User: A tryptophan on one of the target's strands lies at this binding site, with several histidines around it. The target is a bacterial protein, the hypervirulence associated protein TUDOR domain-containing protein, and the design is a helical minibinder of 83 residues.

Target: MVKGESVESVDMSERFSIGDHVAWNSEAGRVSGAIIRVHTRDFEYKGHTHRASPDDPQYEIQSDRTDHIAAHKGAALTLLDD

Starting binder: DIDEEERIAEQLEDSLYLLIDEARQNPRGRREMKRKFRRLKRRIERRARELERRRRSRRDRELIRRYRELLREVREFLRKMDQ

Predicted structure:
């Protein structure tokens, strides 16, 4: 057992990969899109700082229906098997 | 919890852009679109008021500013649809 290096320290928890088709809920209904970028550090998105870390990354998602690119943490997303 | 509030703000912003797209594709559904934008407006107003009541940090103030920007956009679309 490796006590000085937890499994979590080497497990960059990217729940999703670029190209994954995902869904999330919005006030306009259920929406879907493809992941185009993964952030593991804080980043600027549409003029605001979005928080991200290796343990809790954010994903940029290209909407299937519009030009909108959303930014969400993995907990908001569901993988779609098309 | 500011992390959860940021997540909610992301969903509300996302909803705004999706509603704008729906309005472009359904110019004859003005009454329904107005109802949807008003609902979004009320939701954002509630979040902003709750956050202002609890604000303690720079993150809170930044998020309140973000909500105010979203409200400005929603109000502008509602104003145009009332014309």
């Amino acid at each position: 057992m490796v006590k000085g290096e937890s499994v979590e320290s080497v497990d960059m928890s990217e729940r999703f990969s670029i190209g994954d088709h995902v869904a999330w809920n919005s006030e306009a209904g259920r929406v879907s899109g493809a992941i185009i970028r993964v952030h593991t550090r804080d980043f600027e998105y549409k003029g605001h700082t979005h928080r991200a870390s290796p343990d809790d990354p954010q994903y940029e998602i290209q909407s299937d229906r519009t030009d909108h690119i959303a930014a969400h943490k993995g907990a908001a997303l569901t993988l779609l098997d098309d | 919890d500011i992390d959860e509030e940021e997540r909610i703000a992301e969903q509300l912003e996302d909803s705004l852009y999706l509603l704008i797209d729906e309005a472009r594709q359904n110019p004859r559904g003005r009454r329904e679109m107005k109802r949807k934008f008003r609902r979004l407006k009320r939701r954002i107003e509630r979040r902003a008021r709750e956050l202002e009541r609890r604000r303690r940090s720079r993150r809170d103030r930044e998020l309140i500013r973000r909500y105010r920007e979203l409200l400005r956009e929603v109000r502008e679309f509602l104003r145009k649809m009332d014309q």

How do they meet?

Expert: The binder's first helix runs across the target's Trp24, His50 and His68 and the loop holding Glu27 and Ala28, with further contacts from its second and third helices. Every structure and outcome here is computed, and none is measured. Each mutant alters the binder and is compared with the template, the best design so far.

User: What happens with Asp21 to Tyr and Arg66 to Lys?

Expert: Predicted affinity holds steady, so the template stays. In the first helix, Tyr21 trades the aspartate's contact with the target's Thr66 for packing and a hydrogen bond with Arg65. In the third, Lys66 still rests on the target's His48 but lacks the arginine's hydrogen bond to His50. Gains and losses may cancel.

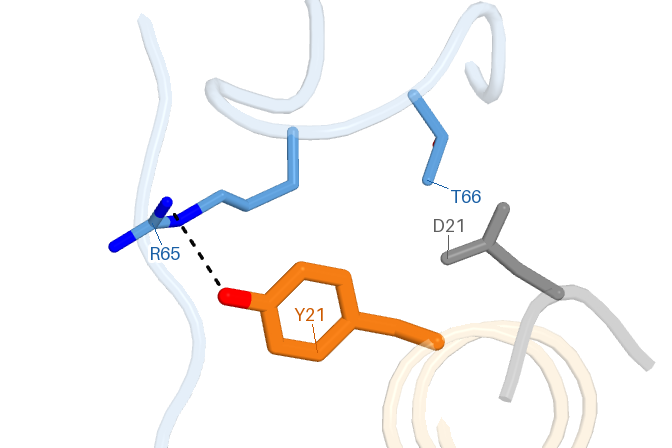
Asp21 to Tyr is shown beside Arg65 and Thr66, with the old side chain gray, the new one orange and target residues blue. Throughout, dashed lines are the polar contacts of just the one model drawn; the discussion ignores those that don't recur across predictions.

User: And Glu6 to Lys with Leu18 to Pro?

Expert: The pair is expected to hurt, and no reliable pose emerges. Glu6 forms a salt bridge with the target's Arg51, which lysine would repel. Leu18 lies against the target's Ala28 and Val31, and proline tends to break helices. Either could be responsible.

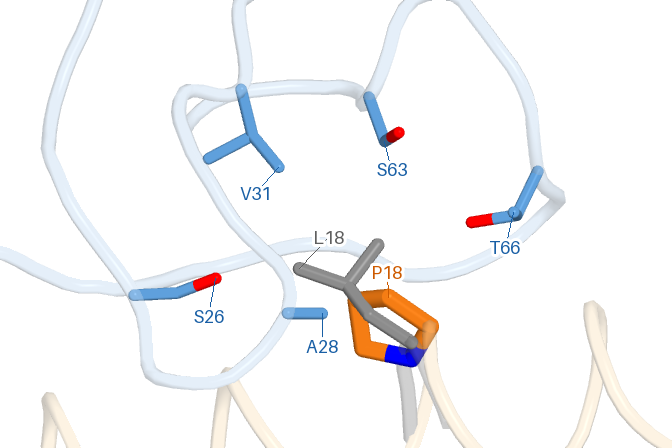
Leu18 to Pro is overlaid on the template's pose near the target's Ala28 and Val31.

User: What about Asp14 to Ser and Ser15 to Arg?

Expert: This mutant ranks lower, with its placement uncertain. Asp14 hydrogen-bonds to the target's Trp24 and His68, and Ser15 to the backbone of Glu27. Serine may be too short to replace the aspartate, and arginine may crowd the loop.

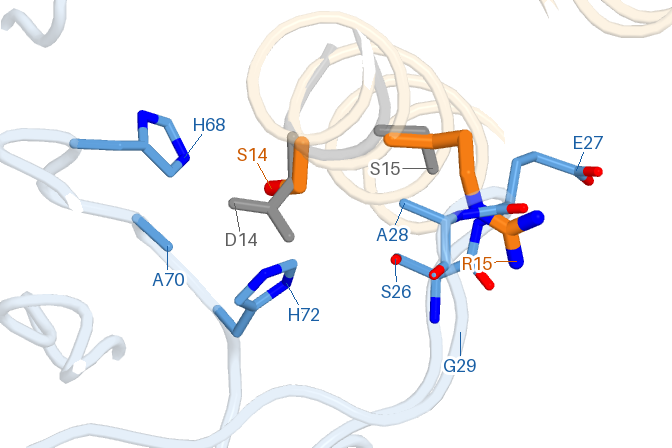
Asp14 to Ser and Ser15 to Arg are overlaid on the template's pose near the target's Glu27, His68 and His72.

User: Suppose only Asp14 changes, to Phe.

Expert: Predicted affinity falls, and the binder has no dependable docking. Phenylalanine cannot make the aspartate's hydrogen bonds to the target's Trp24 and His68. Despite its aromatic neighbors, this spot seems to need a compact polar group.

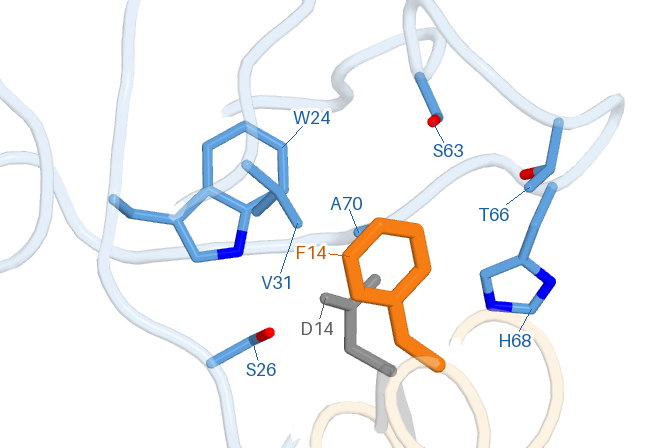
Asp14 to Phe is shown with the target's Trp24 and His68.

User: How do Glu10 to Asp and Ser15 to Glu fare?

Expert: The predicted effect is neutral. Asp10 still touches the target's His50 but loses the glutamate's hydrogen bonds to His50 and Gln58. Glu15 swaps serine's backbone bond for packing on the target's Ser26 and Glu27, bringing like charges close. A new bond from Asp14 to the target's His72 may compensate.

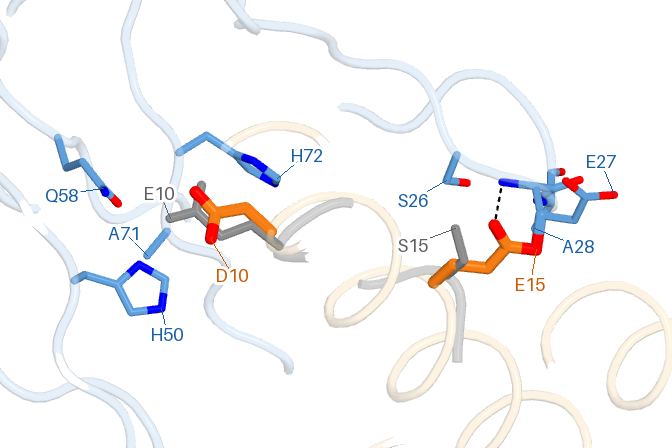
Glu10 to Asp and Ser15 to Glu are shown with the target's Ser26, Glu27, His50 and Gln58.

User: Glu10 to Ile, together with Asp14 to Glu?

Expert: That is expected to be a weaker binder, and its pose is unresolved. Isoleucine cannot hydrogen-bond to the target's His50 or Gln58. Glu14 keeps the charge but may be too long to fit by the target's Trp24 and His68.

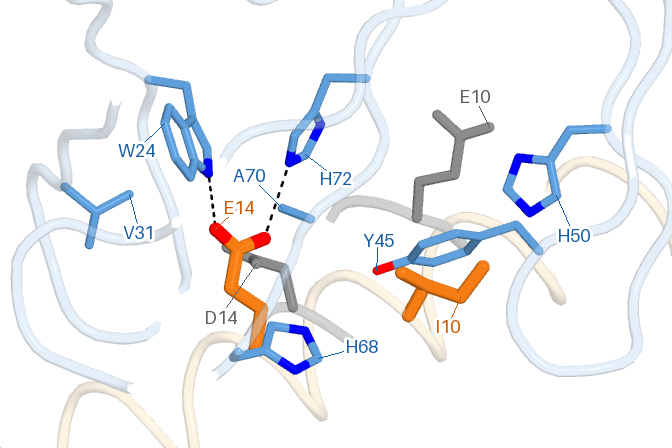
Glu10 to Ile and Asp14 to Glu are shown with the target's Trp24, His50 and His68.

User: What of Glu10 to Lys and Glu13 to Val?

Expert: They rank lower, without a trustworthy model of the complex. Glu13 only grazes the target's Lys46, so the charge reversal beside the target's His50 is a plausible cause, though valine also suits helices poorly.

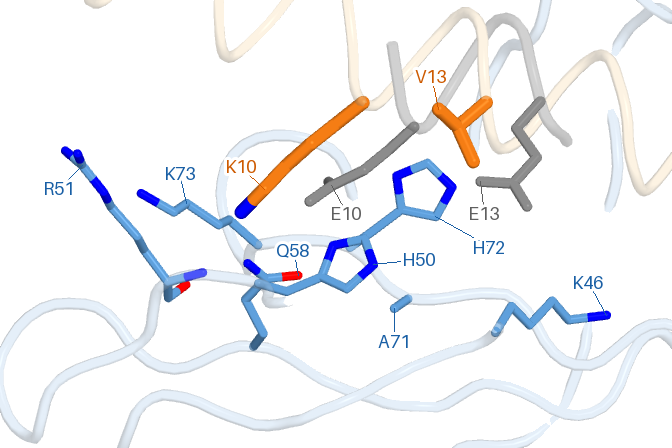
Glu10 to Lys and Glu13 to Val are shown with the target's Lys46, His50 and Gln58.

User: And Leu18 to Asn with Asp21 to Leu?

Expert: The predicted effect is negative, and the docking becomes unclear. Asparagine offers less surface than leucine to the target's Ala28 and Val31, while Leu21 puts a hydrophobic group by the polar Thr66. Their shares cannot be separated.

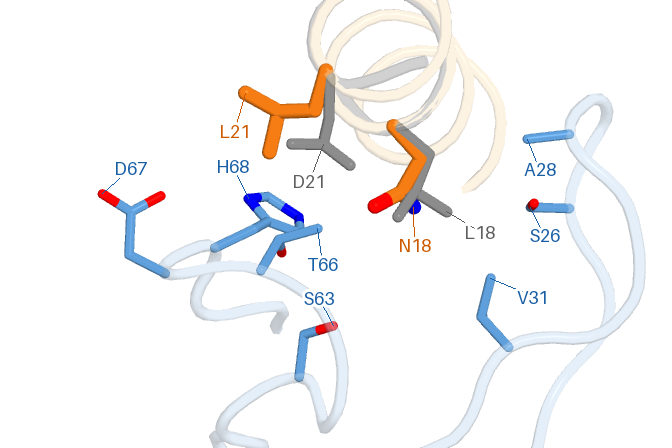
Leu18 to Asn and Asp21 to Leu are shown with the target's Ala28, Val31 and Thr66.

User: What comes of Glu10 to Thr and Glu13 to Tyr?

Expert: The mutant ranks about level, leaving the starting design as the template. Thr10 keeps contact with the target's His50 but gives up the glutamate's hydrogen bonds. Tyr13 reaches the target's Lys46 and His48 and bonds to the Lys46 backbone, perhaps making up the difference.

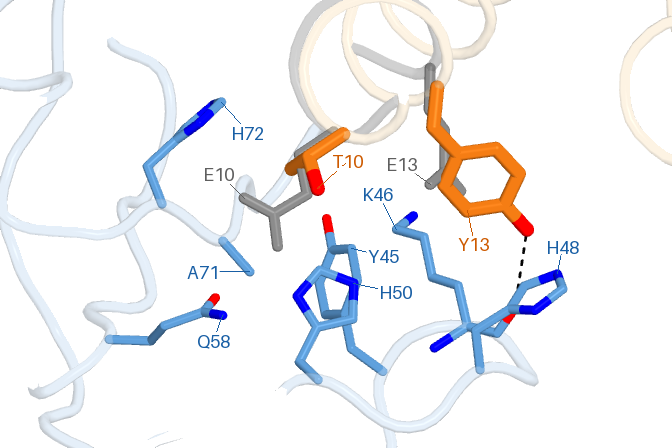
Glu10 to Thr and Glu13 to Tyr are shown with the target's Lys46, His48 and His50.

User: What does Ser15 to Gly do alone?

Expert: It is expected to help, and it becomes the template. Serine's bond to the target's Glu27 disappears, and glycine merely brushes the loop. But the binder's Gln11 now makes a backbone-to-backbone hydrogen bond with Glu27, and Leu12 packs against that residue. Removing the side chain probably lets helix and loop settle together.

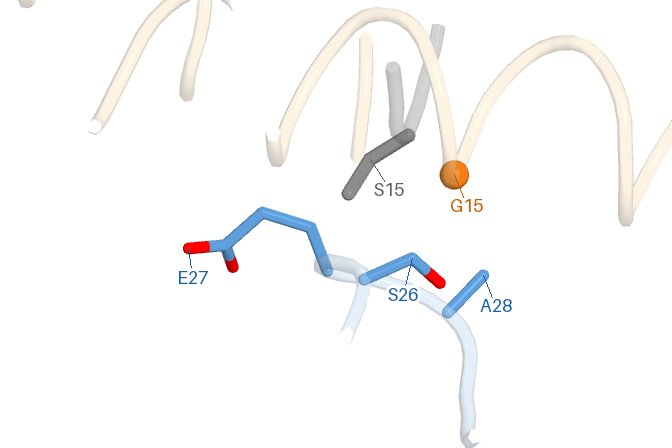
Ser15 to Gly is shown with the target's Ser26, Glu27 and Ala28.

User: How about Glu10 to Gln with Arg66 to Trp?

Expert: Predicted affinity rises sharply, and both mutations carry forward. In the template, Glu10 bonds to the target's His50 but no longer to Gln58. Gln10 bonds to both and to the Ala71 backbone, plausibly because an amide can donate as well as accept. Trp66 covers the target's His48 and His50, where arginine now touches only His48. The binder's Glu6 also gains bonds to His50 and the Arg51 backbone. Neither mutation can claim sole credit.

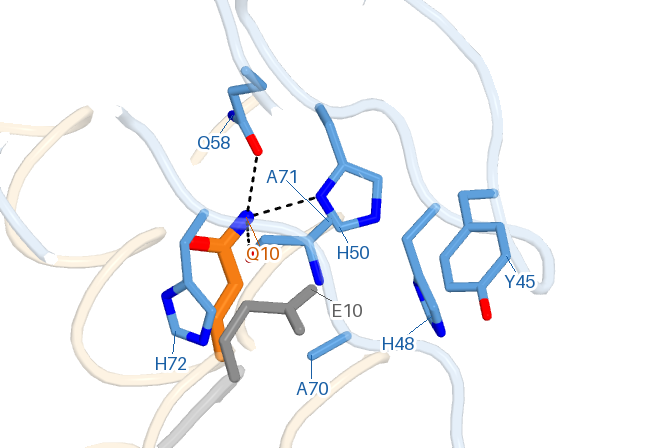
Glu10 to Gln is shown with the target's His50, Gln58 and Ala71.

User: And Gln11 to Lys with Leu18 to Arg?

Expert: The pair ranks higher and joins the template. Lys11 keeps glutamine's backbone bond to the target's Glu27. Arg18 preserves leucine's packing on the target's Ala28, Gly29 and Val31 and adds a hydrogen bond to the Ala28 backbone. Its long stem and polar tip may explain the gain, though the lysine could contribute.

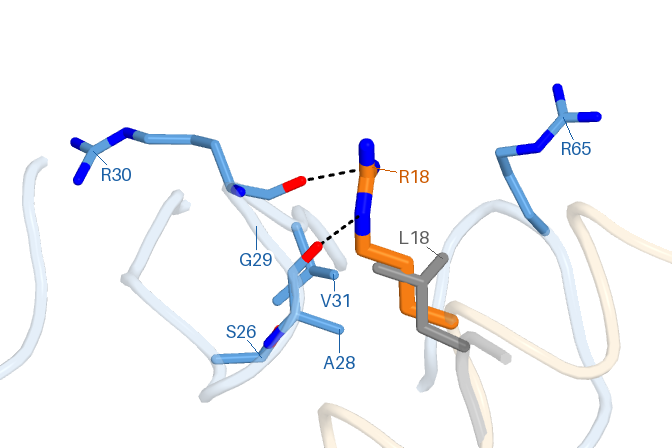
Leu18 to Arg is shown with the target's Ala28, Gly29 and Val31.

User: What about Leu19 to Phe?

Expert: This is expected to be a weaker binder. Both side chains rest on the target's Ala28, but the neighboring Arg18 loses its bond to that residue and its contact with Gly29. The bulkier ring may disturb the fit against the loop.

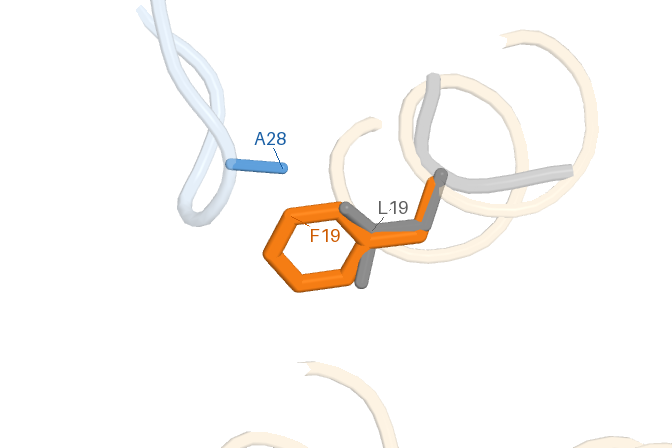
Leu19 to Phe is shown with the target's Ala28.

User: And Asp14 to Phe on this template, with Tyr17 to Glu?

Expert: Predicted affinity falls steeply, with no convincing pose. Asp14 here bonds to the target's Trp24, His68 and His72, and Tyr17 packs against His68. Phe14 alone already ranks lower on the starting design, so it is the likelier cause.

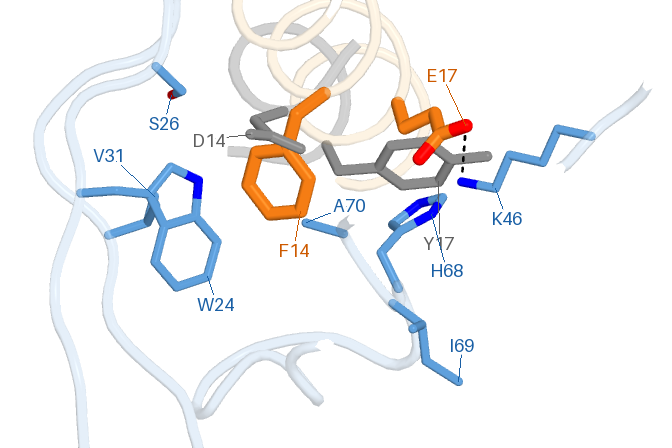
Asp14 to Phe and Tyr17 to Glu are shown with the target's Trp24, Lys46 and His68.

User: What happens with Ile2 to Glu and Arg7 to Glu?

Expert: The predicted effect is positive, and both are kept. Neither original residue has a steady contact. Glu2 now forms a salt bridge with the target's Arg51, Glu7 bonds to His72, and the binder's Asp3 pairs with Lys73. A more acidic helix tip seems to suit this basic patch.

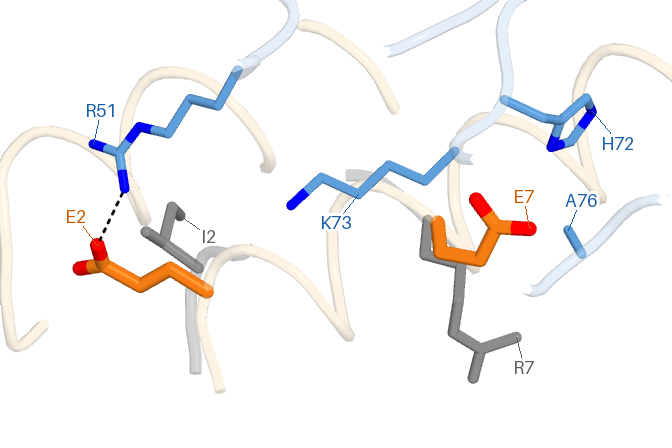
Ile2 to Glu and Arg7 to Glu are shown with the target's Arg51, His72 and Lys73.

User: Glu6 to Thr, with Arg18 back to Leu?

Expert: Together they are expected to hurt. Thr6 hardly reaches the target's His50 and loses the glutamate's bonds to Gln58 and the Arg51 backbone. Leu18 keeps the packing but cannot make arginine's bonds to the target's backbone at Ala28 and Arg30. Either loss could matter.

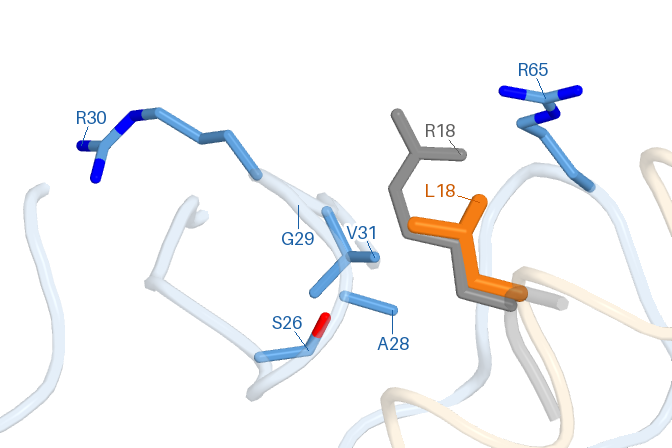
Arg18 to Leu is shown with the target's Ala28, Gly29, Arg30 and Val31.

User: How do Tyr17 to Asp and Gln25 to Glu compare?

Expert: Little change is predicted, and the template stands. Asp17 retains tyrosine's contact with the target's His68 and adds a bond to Thr66. Glu25 turns a glancing contact with the target's Arg65 into a salt bridge. The contacts do not explain the lack of gain.

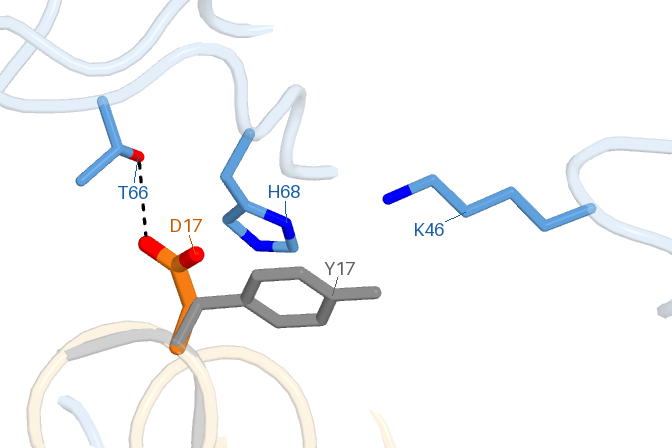
Tyr17 to Asp is shown with the target's Lys46, Thr66 and His68.

User: And Gln25 to Glu with Arg28 to Gly?

Expert: Predicted affinity is essentially unchanged, so neither is kept. The salt bridge to the target's Arg65 forms again, perhaps too exposed to add much. The binder's position 28, in a loop, makes no lasting contact as arginine or glycine.

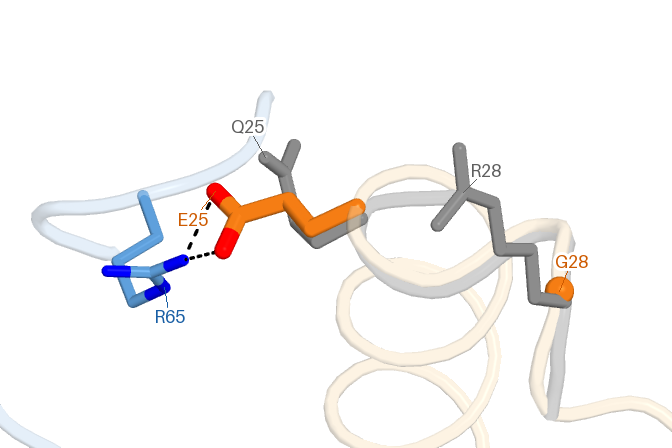
Gln25 to Glu and Arg28 to Gly are shown with the target's Arg65.

User: Which design is best overall?

Expert: The one carrying Glu2, Glu7, Gln10, Lys11, Gly15, Arg18 and Trp66. It ranks far higher than the start, and its interface is predicted with confidence.

Final binder: DEDEEEEIAQKLEDGLYRLIDEARQNPRGRREMKRKFRRLKRRIERRARELERRRRSRRDRELIRWYRELLREVREFLRKMDQ

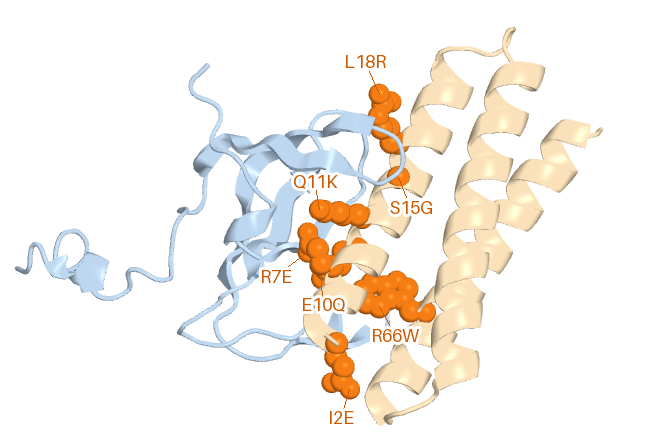
The final complex is shown with the target pale blue, the binder pale orange and the changed side chains as orange spheres.

User: So what does this target want from a binder?

Expert: The predictions favor a first helix anchored by Asp14, bonded to the target's Trp24, His68 and His72. Every mutant replacing it ranks lower, although only phenylalanine is tested alone. Against the target's Glu27 loop, they favor glycine at binder position 15, arginine at 18 for packing and backbone bonds, and leucine at 19.

Around the target's His48, His50 and Gln58, they favor the amide of Gln10 together with the broad ring of Trp66. Acidic residues at binder positions 2, 3, 6 and 7 suit the patch running from the target's Arg51 to His72 and Lys73. Positions 17, 21 and 25 appear more tolerant.

The predictions argue against phenylalanine at binder position 14 or 19. On the weaker evidence of paired mutations, they also disfavor lysine at 6 or 10, isoleucine at 10, and proline or asparagine at 18.